Substitutions in a helical minibinder against 5-demethoxyubiquinone hydroxylase

A lone tryptophan marked the binding site on this target, mitochondrial 5-demethoxyubiquinone hydroxylase. It lay in a largely helical, hydrophobic surface with arginines, glutamates and a lysine around it. The binder was an 88-residue miniprotein that laid two helices across this surface.

Target sequence: MTEGINKPVIDRIIRVDHAGEYGANRIYAGQMAVLGRSAVGPVIQQMWNQEKNHLKKFNELMVAYRVRPTVLLPFWNVAGFVLGAGSALLGKKGAMACTVAVEESISEHYNNQIRTLIEEDPEKYKELLQVIKQFRDEEQEHHDIGLEHDAEAVSRILGWGSWRSRK

Starting binder: DDMEIAFLMAKIAVRALKYLNKVLKEDADDDDDDDDEVEDKRSIYKMFKSILIKFIEKMIKITANDPDGDPEDLFMLKLFLKQAKSIQ

Predicted starting complex, target first:
Amino acid sequence: MTEGINKPVIDRIIRVDHAGEYGANRIYAGQMAVLGRSAVGPVIQQMWNQEKNHLKKFNELMVAYRVRPTVLLPFWNVAGFVLGAGSALLGKKGAMACTVAVEESISEHYNNQIRTLIEEDPEKYKELLQVIKQFRDEEQEHHDIGLEHDAEAVSRILGWGSWRSRK
Amino acid sequence: DDMEIAFLMAKIAVRALKYLNKVLKEDADDDDDDDDEVEDKRSIYKMFKSILIKFIEKMIKITANDPDGDPEDLFMLKLFLKQAKSIQ
Repeated sequence: MTEGINKPVIDRIIRVDHAGEYGANRIYAGQMAVLGRSAVGPVIQQMWNQEKNHLKKFNELMVAYRVRPTVLLPFWNVAGFVLGAGSALLGKKGAMACTVAVEESISEHYNNQIRTLIEEDPEKYKELLQVIKQFRDEEQEHHDIGLEHDAEAVSRILGWGSWRSRK
Repeated sequence: DDMEIAFLMAKIAVRALKYLNKVLKEDADDDDDDDDEVEDKRSIYKMFKSILIKFIEKMIKITANDPDGDPEDLFMLKLFLKQAKSIQ
């Protein structure tokens, strides 16, 4: 039933998603370089820690499926850091605005992938779908944190017990 | 592959530039900021925008002849470049 895994589809998804998470990781690194000692630093660090877990997972998937990373990674390494640091130089609001833009773009991207995989064969891609759905939900949490623009909003969201429910 | 990645990177960069521009405009409305601080932030934004536009231009150049690339993605990359240049 699952013998005919479409390797080019899997390769493209893993490579693209790894690049997206790599870029997000670099953006947070740039923000921490500027705002790490500020009052918002712990909020940025918390989001960055979750993005590190996302990148770690896609690194594992690259090994498991023998997927080569994009040739654009060295470029993204610099561009992501510049975007993160530049946004943070504009202050807390700049850093959070950048975070919102990143999380919106990645969440939209994951939603499109989920739709495509479900339409093709959800059982064949079950493991990949689980990963992408989880990471999409976590990106939406970061998006909501960014929209509220302060540590008080983060405490309110996290203090309600469940990470998957804002209420 | 590489073109889809370039498209995602460009979308992120352009969306970020638009949101950052909005932040700068809101800061200019009401402020304890002095004029020098506002001008410093505008200068930082302009330099940052210029750098990101050059990154998008390089991505277009790198991916333009990708045999696996979707021509529509290249079109969208060029559209994002135009959007970035038009941010006021």

All structures and outcomes here were computed, with each change judged by how a predicted interface scored, and nothing was measured. Every mutant carried one binder substitution and was compared with the parent sequence, meaning the best design up to that point.

Mutant 1. I44->K replaced an isoleucine in the binder's second helix that rested against target L89 and L90. The modelled interface was essentially unchanged, and the substitution was not kept. The lysine only grazed L90, which suggested that close hydrophobic packing from this position was dispensable.

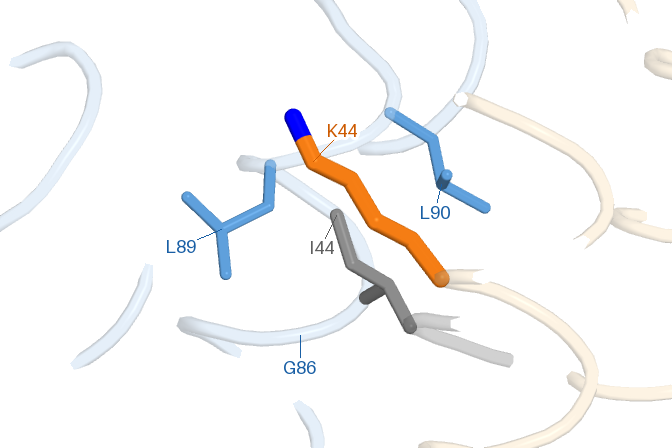
I44->K beside target G86, L89 and L90, with the old side chain in gray, the new one in orange and target residues in blue. These views use one predicted model apiece and draw its polar contacts as dashes; the text follows the consensus of the predictions, so the two can differ.

Mutant 2. D1->S changed the binder's N-terminal aspartate, which lay against target R12 and R15 and formed a salt bridge with the latter. The modelled interface improved, and this became the parent sequence. The serine hardly reached target R15, but binder D2 took over the salt bridge. One acidic residue may have been enough for that arginine, with D2 perhaps the better placed partner.

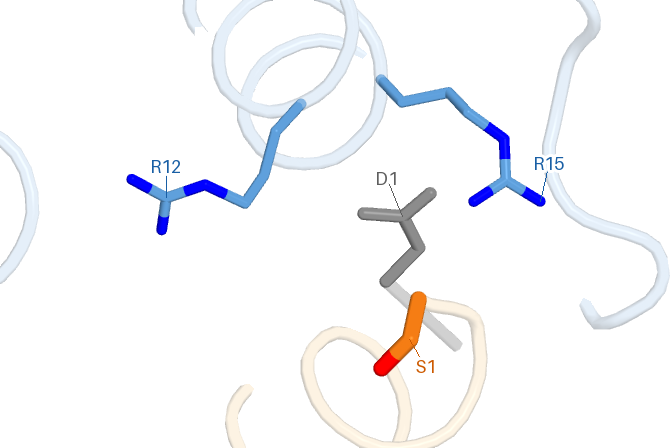
D1->S shown with target R12 and R15.

Mutant 3. F55->M exchanged a second-helix phenylalanine that contacted target V78 and A79. The result was level by the score, so the parent sequence stayed. Methionine reached the same residues, and a flexible hydrophobic chain apparently served this patch as well as an aromatic ring.

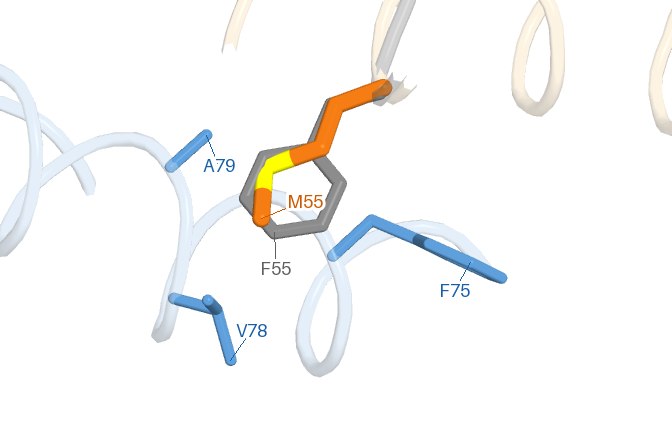
F55->M shown with target F75, V78 and A79.

Mutant 4. I62->Y came further along the second helix, where the isoleucine touched target L72 and F75. The modelled interaction held steady, and the substitution was set aside. Tyrosine kept L72 and traded F75 for V71, so the larger side chain seemed to shift the hydrophobic contact without adding to it.

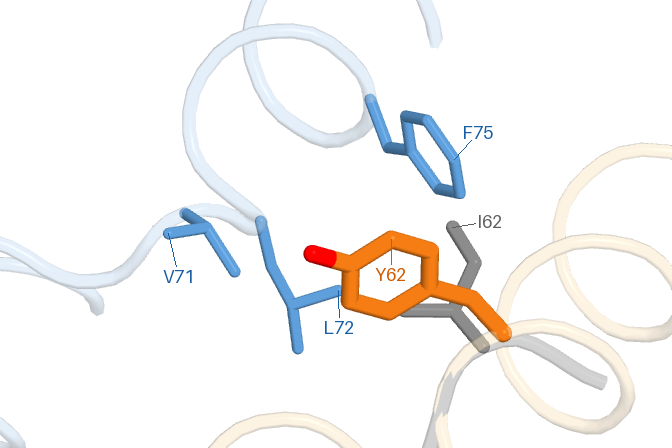
I62->Y alongside target V71, L72 and F75.

Mutant 5. L8->Q put a polar amide in the first helix, in place of a leucine that leaned on target H109. The modelled interaction got stronger, and the substitution joined D1->S in the parent sequence. Glutamine only brushed target V16 and H109. Elsewhere, binder F55 gained target W76 and lost V78, while binder I5 lost target A19 and L72. A polar residue may have suited the histidine's surroundings, but the contacts did not clearly explain the gain.

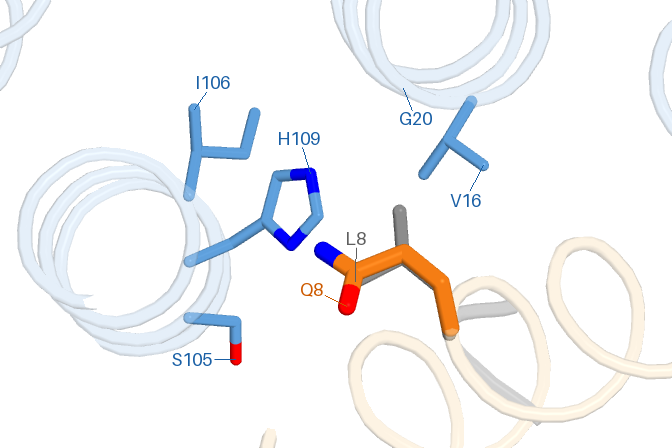
L8->Q among target V16, G20, S105, I106 and H109.

Mutant 6. L20->F enlarged a first-helix leucine that sat against target S87, L90 and G94. The modelled interface deteriorated sharply, and the mutant was dropped. The ring kept S87 and L90, left G94 and reached L83 and C98. Meanwhile binder F48, L52 and F55 lost their contacts with target L90, L83 and F75, respectively. The ring was probably too bulky for this spot and disturbed the seating of the second helix.

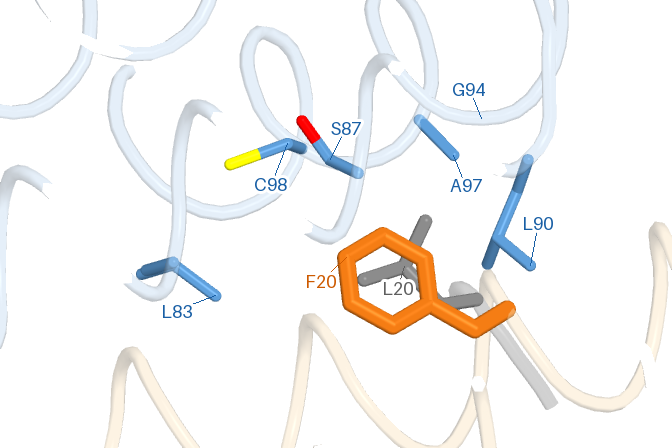
L20->F among target L83, S87, L90, G94, A97 and C98.

Mutant 7. K11->D reversed the charge of a first-helix lysine that formed a salt bridge with target E108. This mutant was inferior by the score and was not carried forward. The aspartate made a hydrogen bond to target S105, but the bridge was gone and some second-helix packing was lost. A negative charge near the target's glutamates likely cost more than the new hydrogen bond returned.

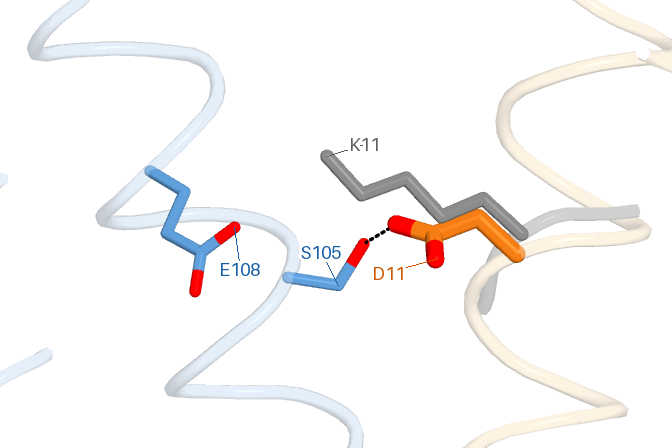
K11->D shown with target S105 and E108.

Mutant 8. Y19->W altered a first-helix tyrosine that covered target A97, V100, A101 and E104 and hydrogen-bonded to that glutamate. The modelled interaction got weaker, so the tyrosine stayed. Tryptophan kept the alanines and valine but lost E104, and binder R15 also lost its salt bridge to E104. The larger ring may have fitted awkwardly here, since the lost bonds alone did not establish a cause.

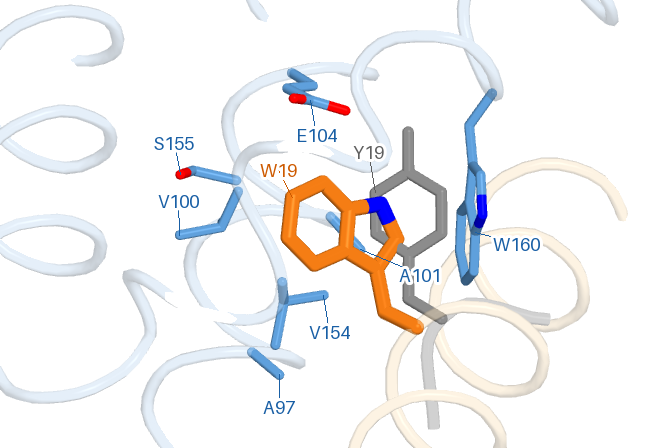
Y19->W with target A97, V100, A101, E104, V154, S155 and W160.

Mutant 9. I5->Q changed an isoleucine near the start of the first helix that nestled against target R15, V16 and T70. The mutant was far inferior by the score and was discarded. The prediction could not place the binder reliably, so no new contacts could be read. A plausible inference was that this end of the helix needed a hydrophobic anchor, which glutamine could not supply.

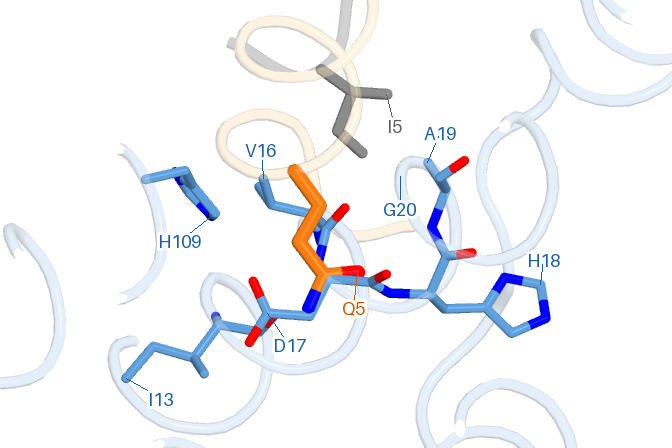
I5->Q, laid onto the parent sequence's pose, with target I13, V16, D17, H18, A19, G20 and H109.

Mutant 10. R15->K swapped the binder's first-helix arginine, which touched target A101 and E104 and formed salt bridges with E104 and E108. The modelled interface neither improved nor deteriorated, and the arginine was retained. Lysine kept A101 and the bridge to E104. The link to E108 appeared expendable, perhaps because binder K11 already paired with that glutamate.

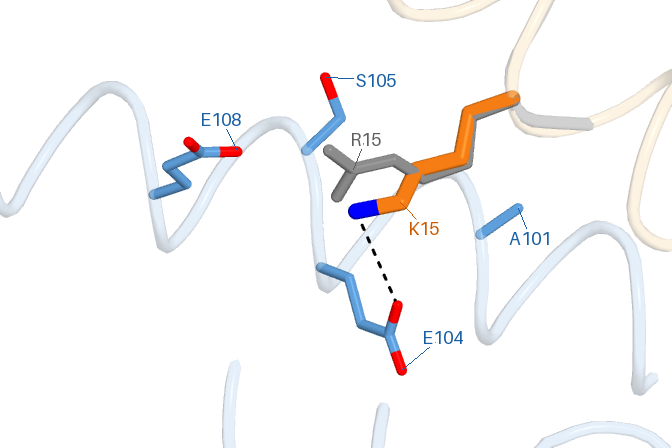
R15->K facing target A101, E104, S105 and E108.

Mutant 11. Y19->I put a branched aliphatic residue in place of the tyrosine that lay over target A97, V100, A101 and E104. The two designs were comparable by the score, and the parent sequence stood. Isoleucine touched target A97 and A101 and picked up I157 and L158. As with tryptophan, both the hydrogen bond and binder R15's bridge to target E104 disappeared, which made bulk the likelier explanation for tryptophan's penalty.

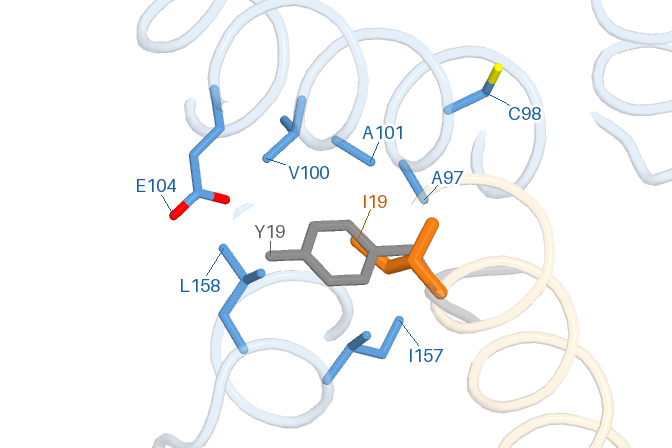
Y19->I with target A97, C98, V100, A101, E104, I157 and L158.

Mutant 12. F48->L trimmed a second-helix phenylalanine that rested on target G86 and L90. The modelled interaction stayed about as strong, and the substitution was not adopted. Leucine kept G86 and exchanged L90 for V82 and L83. This nonpolar stretch evidently offered more than one way to seat a hydrophobic side chain.

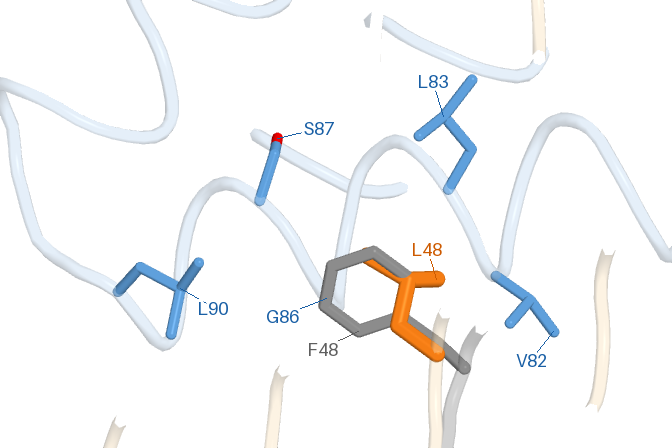
F48->L against target V82, L83, G86, S87 and L90.

Mutant 13. Y19->D introduced a short acidic side chain where the tyrosine spanned target A97, V100, A101 and E104. Little changed in the score, and the parent sequence was kept. Aspartate contacted only A101. The tyrosine's broad packing and hydrogen bond therefore seemed optional, as both smaller replacements were tolerated and only the larger one carried a cost.

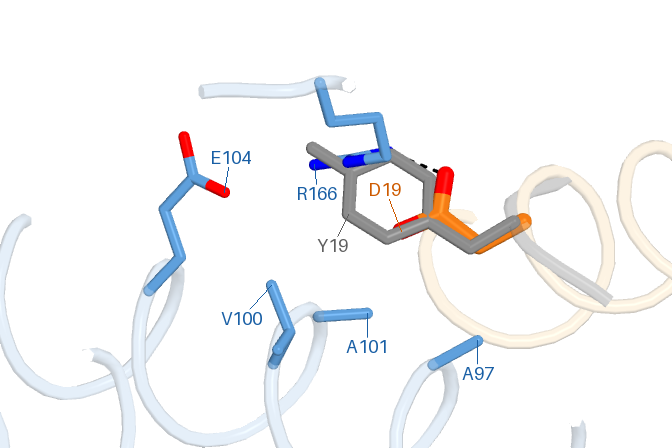
Y19->D with target A97, V100, A101, E104 and R166.

Mutant 14. D32->P fell in the acidic loop between the binder's first two helices, where the aspartate had no lasting contact with the target. The modelled interface was much the same, and the substitution was left out. Proline made no stable contact either, so restricting the backbone here probably had little bearing on the binding face.

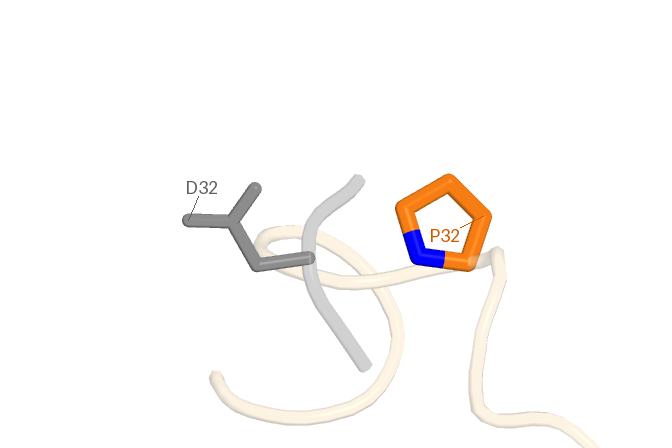
D32->P, with the old binder laid onto the new pose and no target residue near enough to draw.

Mutant 15. R15->H replaced the binder arginine that touched target A101 and paired with E104 and E108. The mutant roughly tied with the parent sequence and did not displace it. Histidine kept A101 and hydrogen-bonded to E104, while binder D27 lost its salt bridge to target K93. Taken with the lysine result, this suggested that a polar contact to E104 sufficed here without a full positive charge.

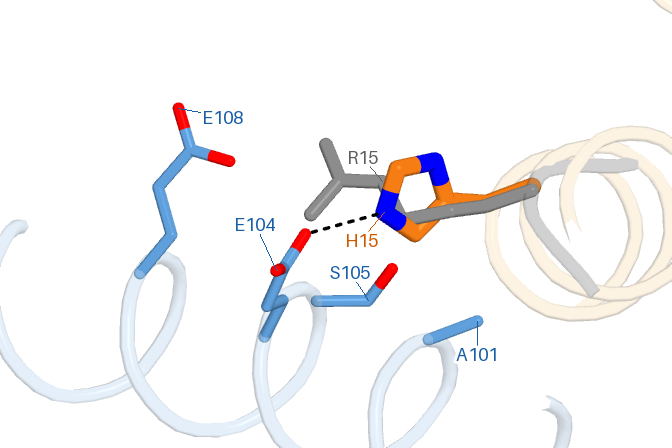
R15->H facing target A101, E104, S105 and E108.

Mutant 16. Y45->R changed a second-helix tyrosine that only skimmed target L90. The modelled interaction got much weaker, and the mutant was rejected. Arginine found no persistent partner on the target. Binder L20 and F48 both lost target L90, and binder I44 lost target L89. The tyrosine may have supported those neighbors from within the binder, since its own slight contact could hardly account for so large an effect.

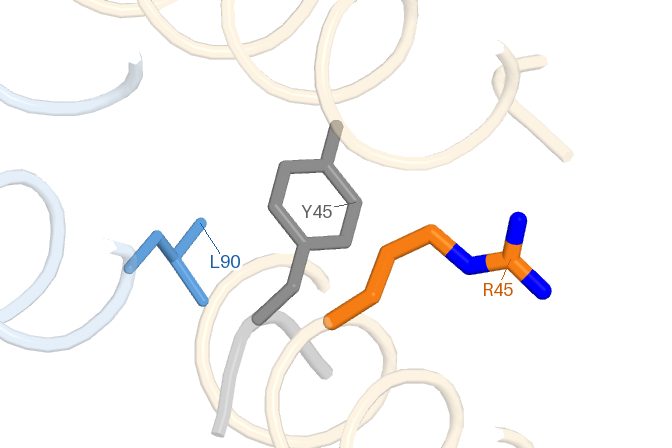
Y45->R shown with target L90.

Mutant 17. D32->V placed a hydrophobic residue at the loop position where aspartate made no regular target contact. By the score it was neither superior nor inferior, and the parent sequence remained. Valine also formed no lasting contact, consistent with a position that contributed little to the interface.

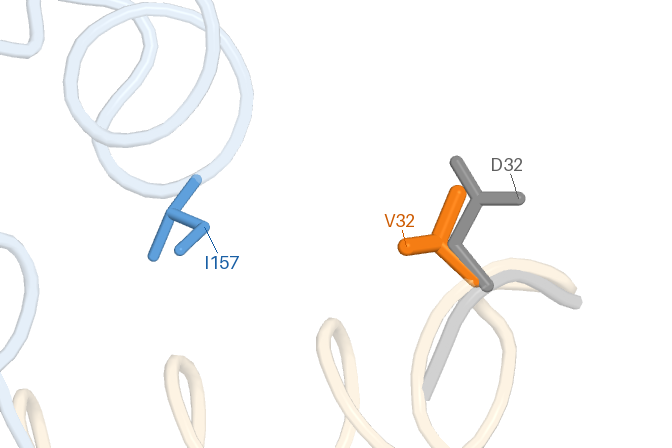
D32->V shown with target I157.

Mutant 18. I12->T made a first-helix isoleucine smaller and more polar where it met target W76 and V102. The modelled interface showed no real change, and the substitution was not taken up. Threonine kept V102 and touched S105 in place of W76. Its similar branched shape may have been enough, particularly as binder M9 and F55 still contacted the tryptophan.

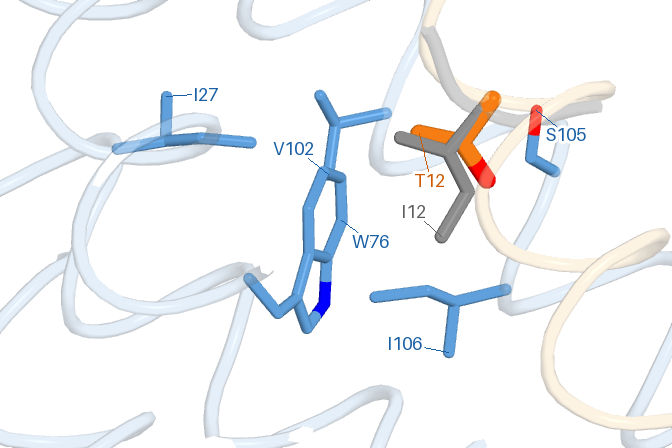
I12->T among target I27, W76, V102, S105 and I106.

The best design overall was mutant 5, carrying D1->S and L8->Q. It was superior to the starting binder by the score, and its interface was predicted with confidence.

Final binder: SDMEIAFQMAKIAVRALKYLNKVLKEDADDDDDDDDEVEDKRSIYKMFKSILIKFIEKMIKITANDPDGDPEDLFMLKLFLKQAKSIQ

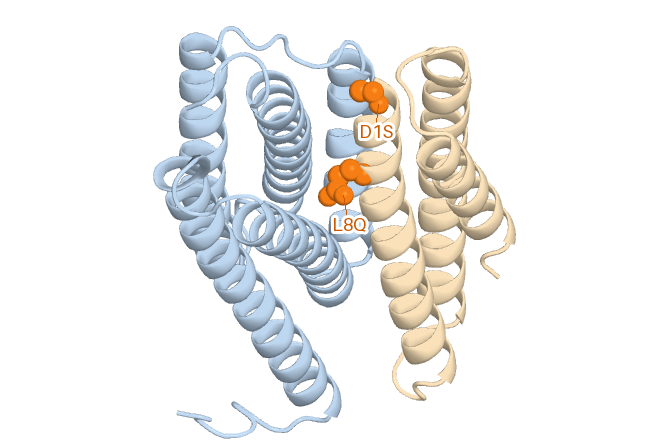
The whole final complex, with the target in pale blue, the binder in pale orange and the side chains changed from the start as orange spheres.

For this target, the predictions favored two helices covering the hydrophobic surface from target L72 through W76 and L83 to L90. The clearest preferences in the binder were a hydrophobic I5 against target V16 and T70, a leucine-sized residue at 20 beside target S87, L90 and G94, and tyrosine over arginine at 45. Binder M9, A16 and L52 also lined this surface but were not varied. Positions 48, 55 and 62 accepted other hydrophobic or aromatic side chains, while 12, 32 and 44 tolerated changes in polarity.

Around that core, the models favored complementary charges, with binder K11 facing target E108 and binder D2 facing target R15. They preferred serine at binder position 1 and glutamine at 8, and accepted arginine, lysine or histidine at 15 opposite target E104. The changes they argued against were a polar residue at binder position 5, an acid at 11, a larger ring at 19, an aromatic at 20 and a positive charge at 45.